The binder covers a patch of short helices and adjoining loops on an AraC family transcriptional regulator from Flavobacterium. The surface mixes charged, polar and hydrophobic side chains with exposed backbone.

Target sequence: MKLYLSYNFDKACRTILQEQLDKFNFKYTLEGPGIVHFADSMPMHDYKLLQEQLQHYGIEIVDNQKAIMVQKIKGAILAMLAEKDMPQIKISTYLAMQLNENYRTLSNVFNEVCHISIESFIIIQKIEKVKQLLVNESLSLTEISFLMNYSSVAHLSNQFKKITGFNPTVFQKVLQNKRALTNNIN

The binder is a nanobody (VHH), and residues are numbered sequentially along each chain, not by an antibody scheme.

Starting sequence: QVQLQESGGGLVQAGGSLRLSCAASGSISSDDEMGWYRQAPGKQRELVAAIQDGGRPGYANSVKGRFTISRDNAANTVYLQMNSLKPEDTAVYYCNVGDFYDGDDDLAYWGQGTQVTVSS

Backbone model:
Amino acid sequence: MKLYLSYNFDKACRTILQEQLDKFNFKYTLEGPGIVHFADSMPMHDYKLLQEQLQHYGIEIVDNQKAIMVQKIKGAILAMLAEKDMPQIKISTYLAMQLNENYRTLSNVFNEVCHISIESFIIIQKIEKVKQLLVNESLSLTEISFLMNYSSVAHLSNQFKKITGFNPTVFQKVLQNKRALTNNIN
Amino acid sequence: QVQLQESGGGLVQAGGSLRLSCAASGSISSDDEMGWYRQAPGKQRELVAAIQDGGRPGYANSVKGRFTISRDNAANTVYLQMNSLKPEDTAVYYCNVGDFYDGDDDLAYWGQGTQVTVSS
Repeated sequence: MKLYLSYNFDKACRTILQEQLDKFNFKYTLEGPGIVHFADSMPMHDYKLLQEQLQHYGIEIVDNQKAIMVQKIKGAILAMLAEKDMPQIKISTYLAMQLNENYRTLSNVFNEVCHISIESFIIIQKIEKVKQLLVNESLSLTEISFLMNYSSVAHLSNQFKKITGFNPTVFQKVLQNKRALTNNIN
Repeated sequence: QVQLQESGGGLVQAGGSLRLSCAASGSISSDDEMGWYRQAPGKQRELVAAIQDGGRPGYANSVKGRFTISRDNAANTVYLQMNSLKPEDTAVYYCNVGDFYDGDDDLAYWGQGTQVTVSS
């Protein structure tokens, strides 16, 4: 028997992070995707233990300024995509406003560190969100296109297929068939 | 050439409200973004709100839920409704029209600024 899985990577990573942090007696807050604020200094022993535990799950502590800036850029993009009413302004304006930094600087650092453009990263994240919305089945493709600031259903479908290999309707049918087989057998 | 005139600043108690206006003279495209910056003494200028015609506006996290930007294209005017004001909102507020993407603020059109002072 094969199970076909869809992941919510942000929720999964956040859950793992919280579980590992909760093993220690830390006072902390999560200030966004990939950002943890500790109220107090951490003893070196606990830091090394946390680092080792996080590394086991593929979570790495980032400690240089360019990498920190990239994490802030990624966090702002994920927060934008998580908004119920995503703002309809230029992405360069949004990021410059949220990070209080000119977009040319943000773009250069992101390209240098990630070797892809901010635009390419946003497209990948939008498609992951579209996948989640298709799994939920509460919204039509037209509604998803509007919610995600696509110019049309055709624009969404083309980009979705470019990234995933399926148009959205075929992707949704594949999920429905797998659910039906799971319900009948497992 | 575009000329910008801000108005509506003043002194207000914490928790109060102000409405800023920015009237533009000259031609502004419906595709141009209009926005509000602020600069407190000794701090860097920050963009707090932006709007493109026909779109949902964007806000800095520090003002989200308290400030509302709106645009009247017929009057060539942008507004900033500021509610639940805090002492940390004290700044000179500047209206702006332009392409924030270029990263060169000197290419954008700026007003002279209007002082907002929020007393505790």

Every structure and effect described here comes from computational modelling, not from measurement. Each mutant is built on, and compared with, the best design so far, called the reference. At first this is the starting nanobody.

The first mutant is Gly103Leu, in CDR3, where the glycine only grazes target Asn102. The mutation is computed to be unfavorable, and the nanobody can no longer be placed reliably on the target. Glycine allows backbone angles that other residues resist, so the loop may depend on it for its shape.

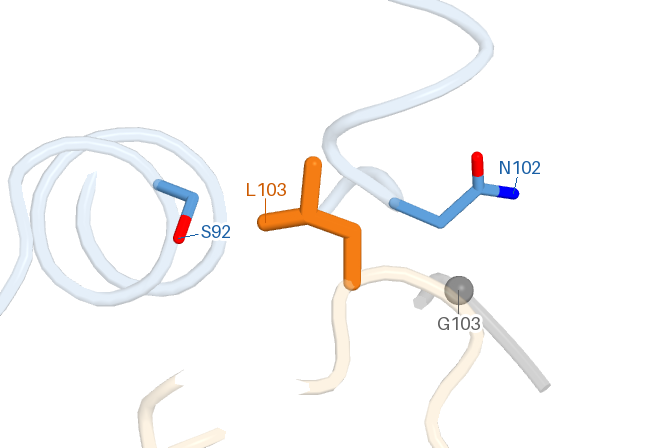
Gly103Leu is overlaid on the reference pose near target Ser92 and Asn102, with the old side chain gray, the new one orange and target residues blue. In every panel, a dashed line is a polar contact in that particular model; the discussion ignores those that don't recur across predictions.

In CDR2, Gly55Ala adds a methyl group to a residue that lightly brushes target Gln88. This is expected to reduce affinity, and the modelled binding mode becomes uncertain. Even so small an addition may strain the turn leading into binder Arg56.

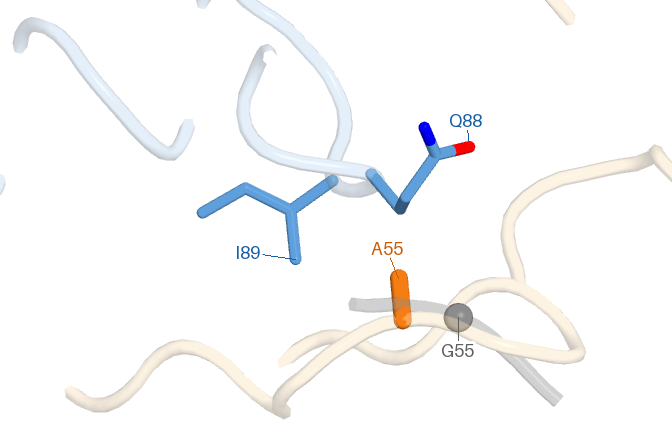
Gly55Ala is shown with target Gln88 and Ile89.

Asp99Glu lengthens a CDR3 side chain that forms a salt bridge with target Lys90. The result is computed to be unfavorable, with no dependable arrangement of the complex. Since the charge is unchanged, the extra methylene probably puts the carboxylate in a less useful place.

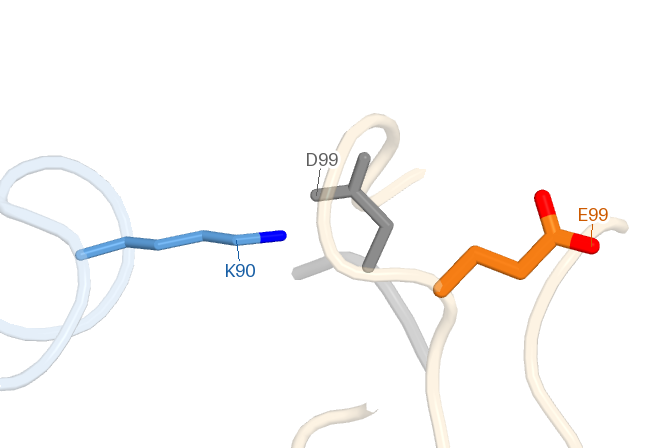
Asp99Glu is overlaid on the reference pose beside target Lys90.

Pro57 of CDR2 makes glancing contact with target Pro87 and Ile89, and Pro57Phe puts an aromatic ring there. The mutation is expected to reduce affinity and leaves the docking unresolved. Either the added bulk or the loss of proline's backbone restraint could be responsible.

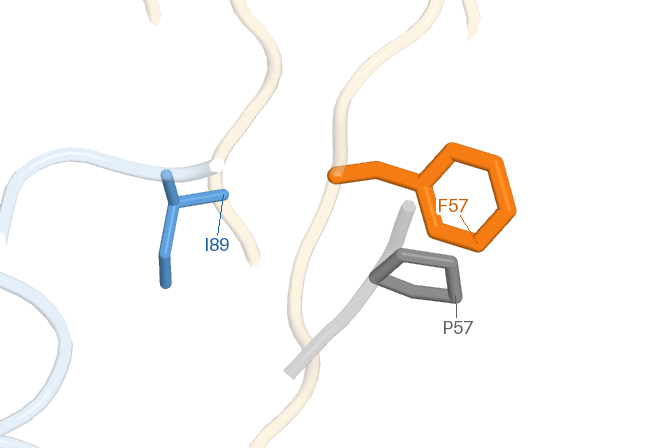
Pro57Phe is shown with target Ile89.

Gly103Thr offers a smaller, more polar substitute than leucine for the CDR3 glycine at the edge of target Asn102. It is computed to be unfavorable, again without a well-defined complex. A penalty shared by such different side chains points to a need for glycine's flexibility or small size.

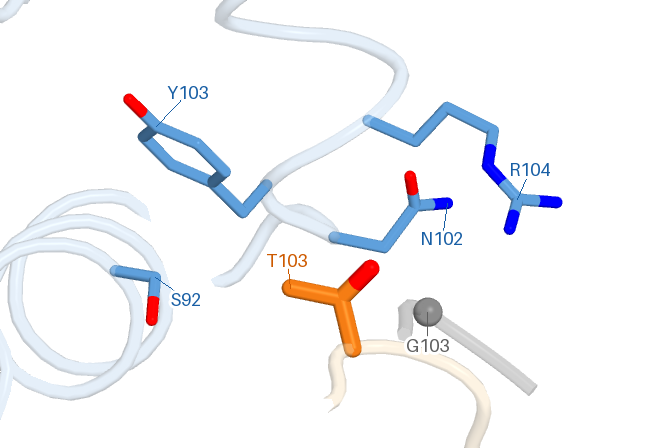
Gly103Thr is overlaid on the reference pose near target Ser92, Asn102, Tyr103 and Arg104.

Ala50Tyr enlarges a CDR2 residue that sits just within reach of target Ile89, Thr93 and Met97. The substitution is expected to reduce affinity, and no trustworthy placement emerges. These neighbors offer nonpolar surface, but the gap between them is probably too small for a phenol ring.

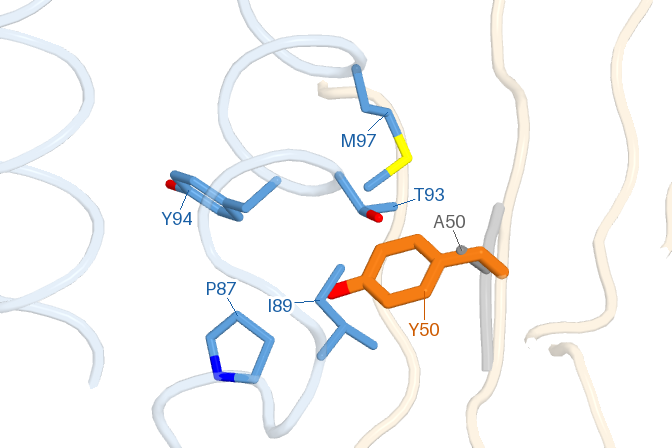
Ala50Tyr is overlaid on the reference pose among target Pro87, Ile89, Thr93, Tyr94 and Met97.

Arg56Lys alters a well-connected CDR2 residue. The arginine lies against target Asp85 and Gln88, hydrogen-bonds to the backbone of Met86, and bonds to Gln88 through its own backbone. The exchange is computed to be unfavorable, and the position of the nanobody becomes doubtful. Lysine keeps the charge but lacks the flat guanidinium group, whose reach and hydrogen-bond donors probably suit this loop.

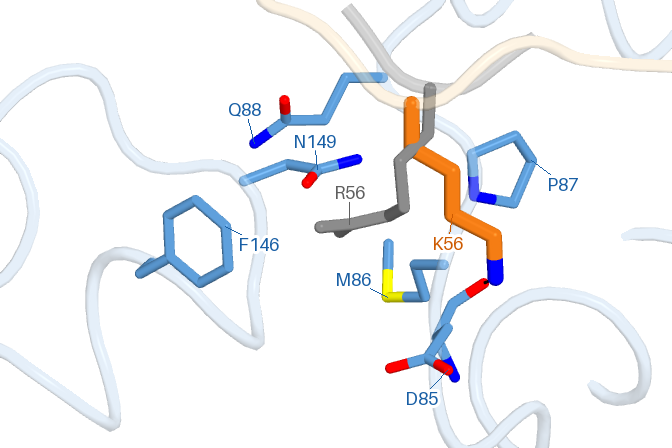
Arg56Lys is shown with target Asp85, Met86, Pro87, Gln88, Phe146 and Asn149.

In CDR1, Glu33Asp shortens a residue that rests on target Lys90 and Thr93 and hydrogen-bonds to the Lys90 backbone and to Thr93. The effect is computed to be neutral, so the reference keeps its glutamate. Aspartate preserves these interactions and also meets target Ile89, while binder Asp32 gains a salt bridge to Lys90. The site apparently accepts a carboxylate at either length, though the added contacts bring no net benefit.

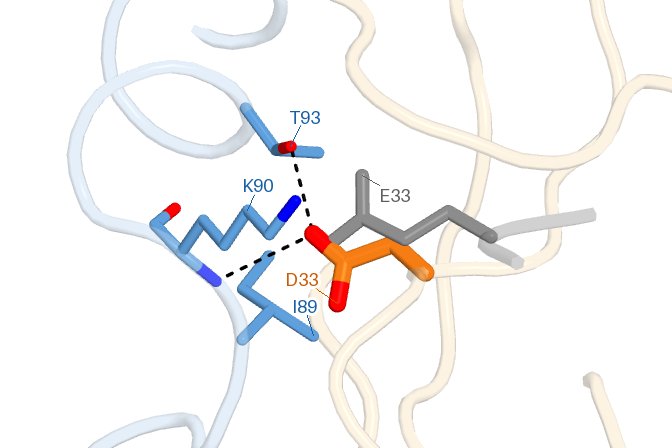
Glu33Asp is shown with target Ile89, Lys90 and Thr93.

Glu33Pro replaces the same link to target Lys90 and Thr93 with a rigid ring. This is expected to reduce affinity, and the model finds no convincing docked arrangement. Proline cannot supply the carboxylate's hydrogen bonds and may also distort CDR1.

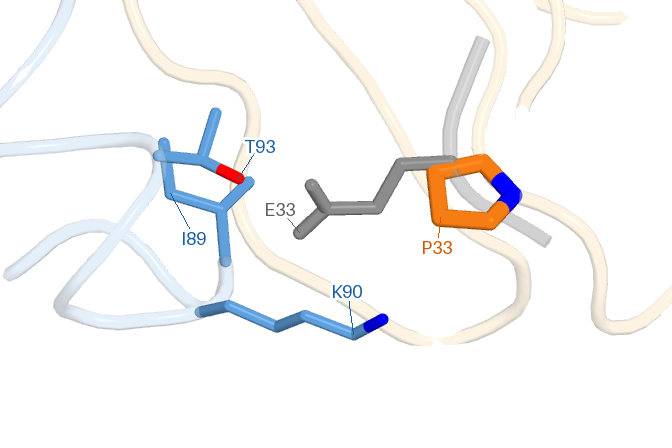
Glu33Pro is overlaid on the reference pose beside target Ile89, Lys90 and Thr93.

Tyr101Asp exchanges a CDR3 aromatic, which leans on target Ser92 and Tyr103, for a short acid. The mutation is computed to be strongly favorable, and this mutant becomes the reference. Asp101 stays against Ser92 and now hydrogen-bonds to it, while its backbone bonds to the backbone of target Tyr103. The smaller residue probably lets the loop settle where precise polar bonds can replace the contact made by the ring.

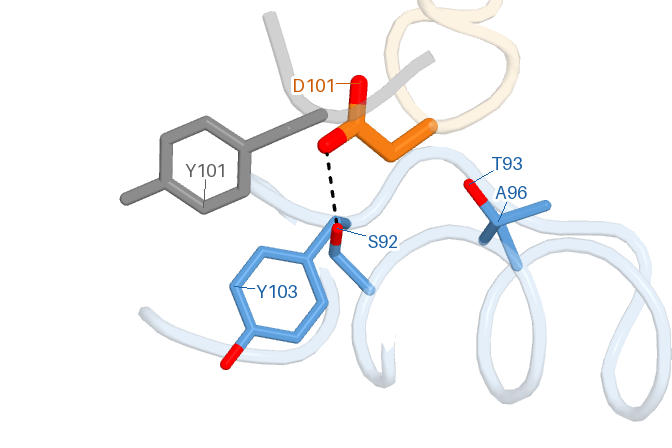
Tyr101Asp is shown with target Ser92, Thr93, Ala96 and Tyr103.

With Asp101 in place, Gly103Leu is tested again at the glycine that skims target Asn102. It is expected to reduce affinity sharply. This time the complex can be modelled, but the leucine makes no more than the same faint contact. The contacts do not explain the loss, which may again reflect the conformational needs of CDR3.

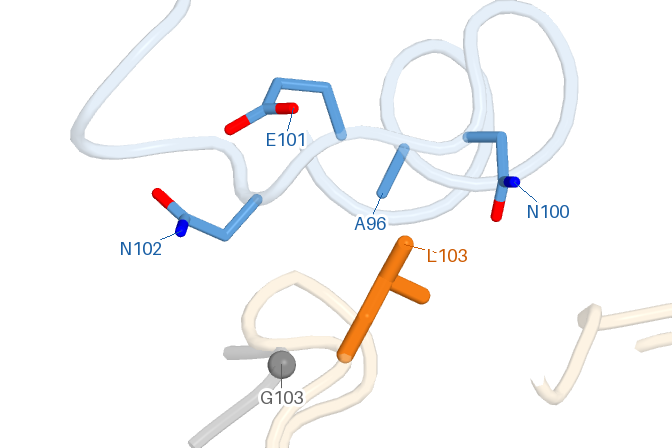
Gly103Leu is shown with target Ala96, Asn100, Glu101 and Asn102.

Asp53Arg reverses the charge of a CDR2 residue that has no lasting contact with the target. Predicted affinity is essentially unchanged, and the mutation is not kept. The arginine also stays clear of the target, although binder Gln52 now settles against target Ile89. Position 53 probably lies too far from the surface for its charge to matter much.

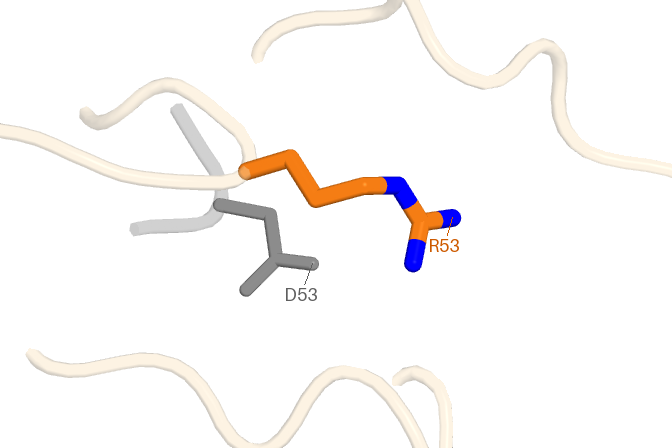
Asp53Arg is shown with no target residue close enough to be drawn.

Gly55Thr places a branched side chain at the CDR2 glycine bordering target Gln88. The change is computed to be highly unfavorable, and the binding geometry is left in doubt. As with alanine, the likely cause is a turn that accommodates side chains poorly.

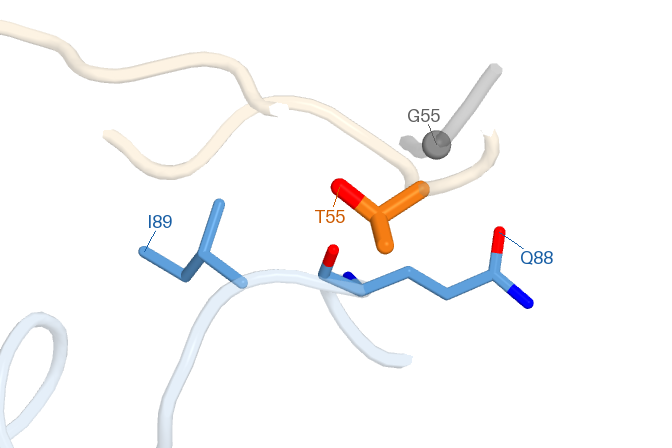
Gly55Thr is overlaid on the reference pose near target Gln88 and Ile89.

Gln52 of CDR2 has only marginal contact with target Gln88 and Ile89, and Gln52Arg makes it longer and positively charged. The mutation is computed to make little difference, so the reference stands. Arg52 lies along Gln88, while binder Ala50 closes on target Ile89 and binder Asp101 on target Tyr103. The cost of ordering a long, flexible side chain may cancel these gains.

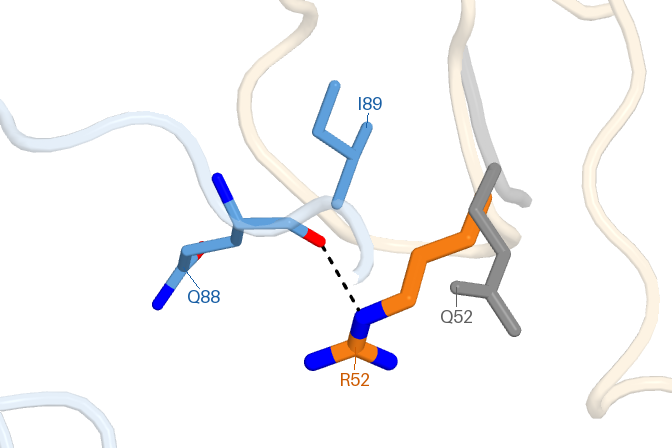
Gln52Arg is shown with target Gln88 and Ile89.

Gln52Pro puts a compact ring at the same position, on the fringe of target Gln88 and Ile89. It is expected to enhance affinity and joins Asp101 in the reference. Pro52 sits against Ile89, as does binder Ala50. The Ala50 contact also appears in the neutral arginine mutant, so the benefit more likely comes from proline's nonpolar fit to the isoleucine, or from a stiffer CDR2.

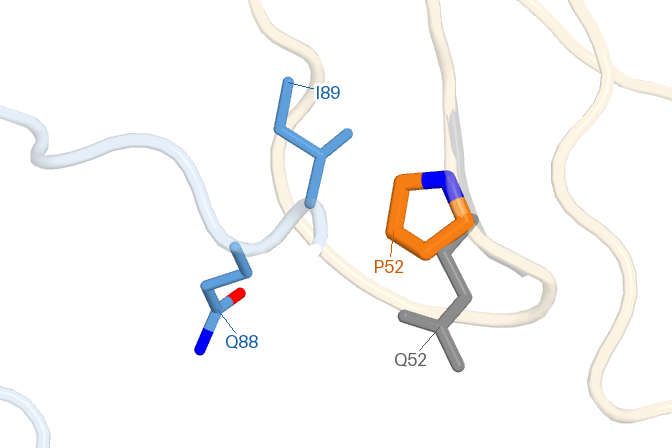
Gln52Pro is shown with target Gln88 and Ile89.

Glu33Ser trims the CDR1 glutamate, which in this reference lies against target Ile89, Lys90 and Thr93 and retains its hydrogen bonds to the Lys90 backbone and Thr93. A large reduction in affinity is expected. Serine makes no persistent contact, and binder Ala50 loses its hold on Ile89. Taken with the aspartate and proline mutants, this suggests that the position needs a hydrogen-bonding group with enough reach, which either acid provides.

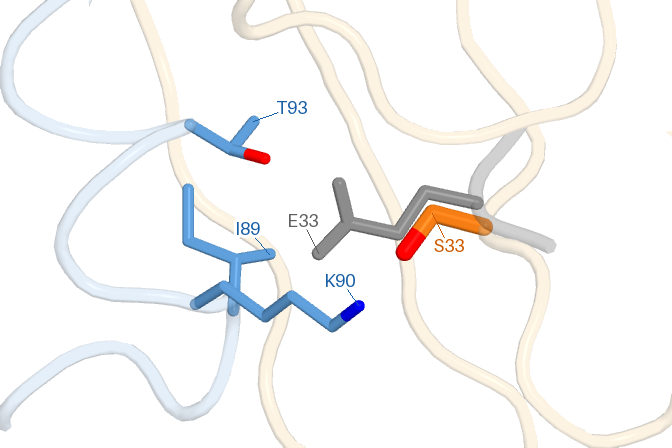
Glu33Ser is shown with target Ile89, Lys90 and Thr93.

Tyr59Asn removes the ring from a CDR2 residue whose backbone hydrogen-bonds to target Gln98. The effect is computed to be negligible, and tyrosine is retained. Asn59 makes the same bond, and binder Ala60 comes to rest on target Met97. A contact made through the main chain plausibly depends little on the side chain attached.

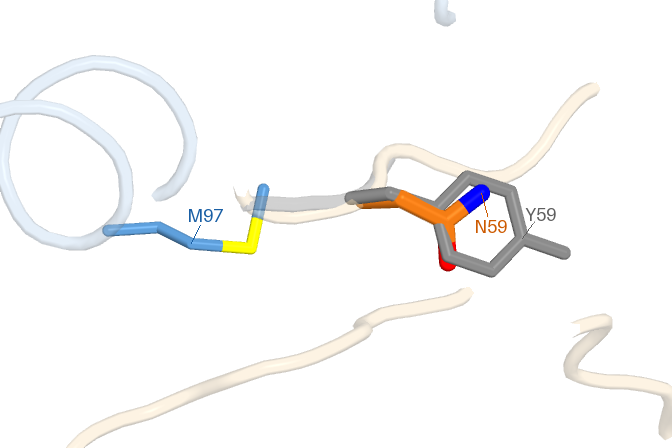
Tyr59Asn is shown with target Met97.

Gly55Ala is now tested alongside Pro52 and Asp101, at the glycine that only just reaches target Gln88. The mutation is computed to be unfavorable. Alanine does press against Gln88, but binder Ala50 loses its packing on target Ile89. The methyl group probably shifts CDR2, in keeping with the other substitutions at this glycine.

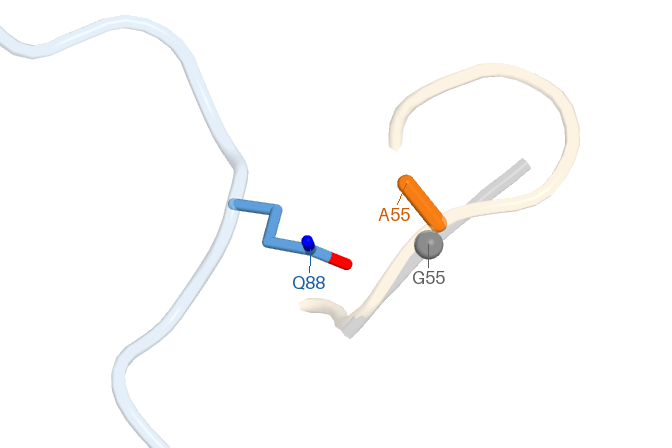
Gly55Ala is shown with target Gln88.

The best design overall carries Gln52Pro and Tyr101Asp. It is expected to have much higher affinity than the starting nanobody, although its interface is predicted with only moderate confidence.

Final sequence: QVQLQESGGGLVQAGGSLRLSCAASGSISSDDEMGWYRQAPGKQRELVAAIPDGGRPGYANSVKGRFTISRDNAANTVYLQMNSLKPEDTAVYYCNVGDFDDGDDDLAYWGQGTQVTVSS

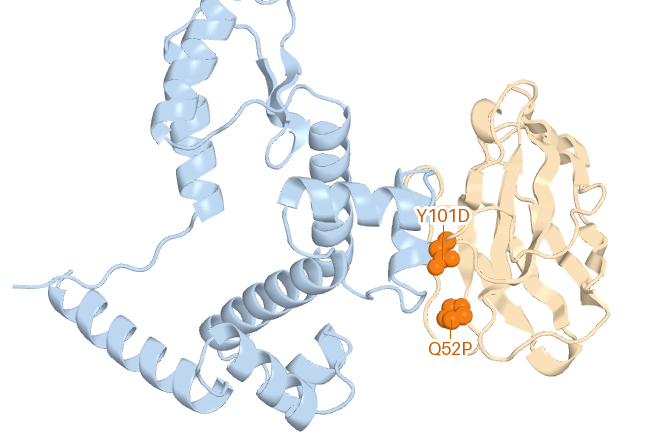
The final complex is shown with the target pale blue, the binder pale orange and the side chains that differ from the start as orange spheres.

For this target, the predictions favor short, well-placed polar groups around a small hydrophobic contact. Target Lys90 and Thr93 are best met by an acid of either length at binder position 33, with aspartate at 99 for the salt bridge to Lys90. Target Ser92 and the Tyr103 backbone favor aspartate over tyrosine at binder position 101. Target Ile89 suits the compact nonpolar pair of binder Ala50 and Pro52. The target loop from Asp85 to Gln88 favors arginine at binder position 56, which in the final model also hydrogen-bonds to target Asn149.

Other modelled contacts are not tested by mutation: binder Phe100 with target Thr93, and framework Leu47, Asn61 and Lys64 with target Met97, Gln98 and Glu83, respectively. Binder positions 53 and 59 tolerate the substitutions tried. The predictions argue against replacing binder Gly55 or Gly103, placing aromatic rings at 50 or 57, and removing the carboxylate at 33. They also disfavor glutamate at 99 and lysine at 56, where keeping the charge is not enough.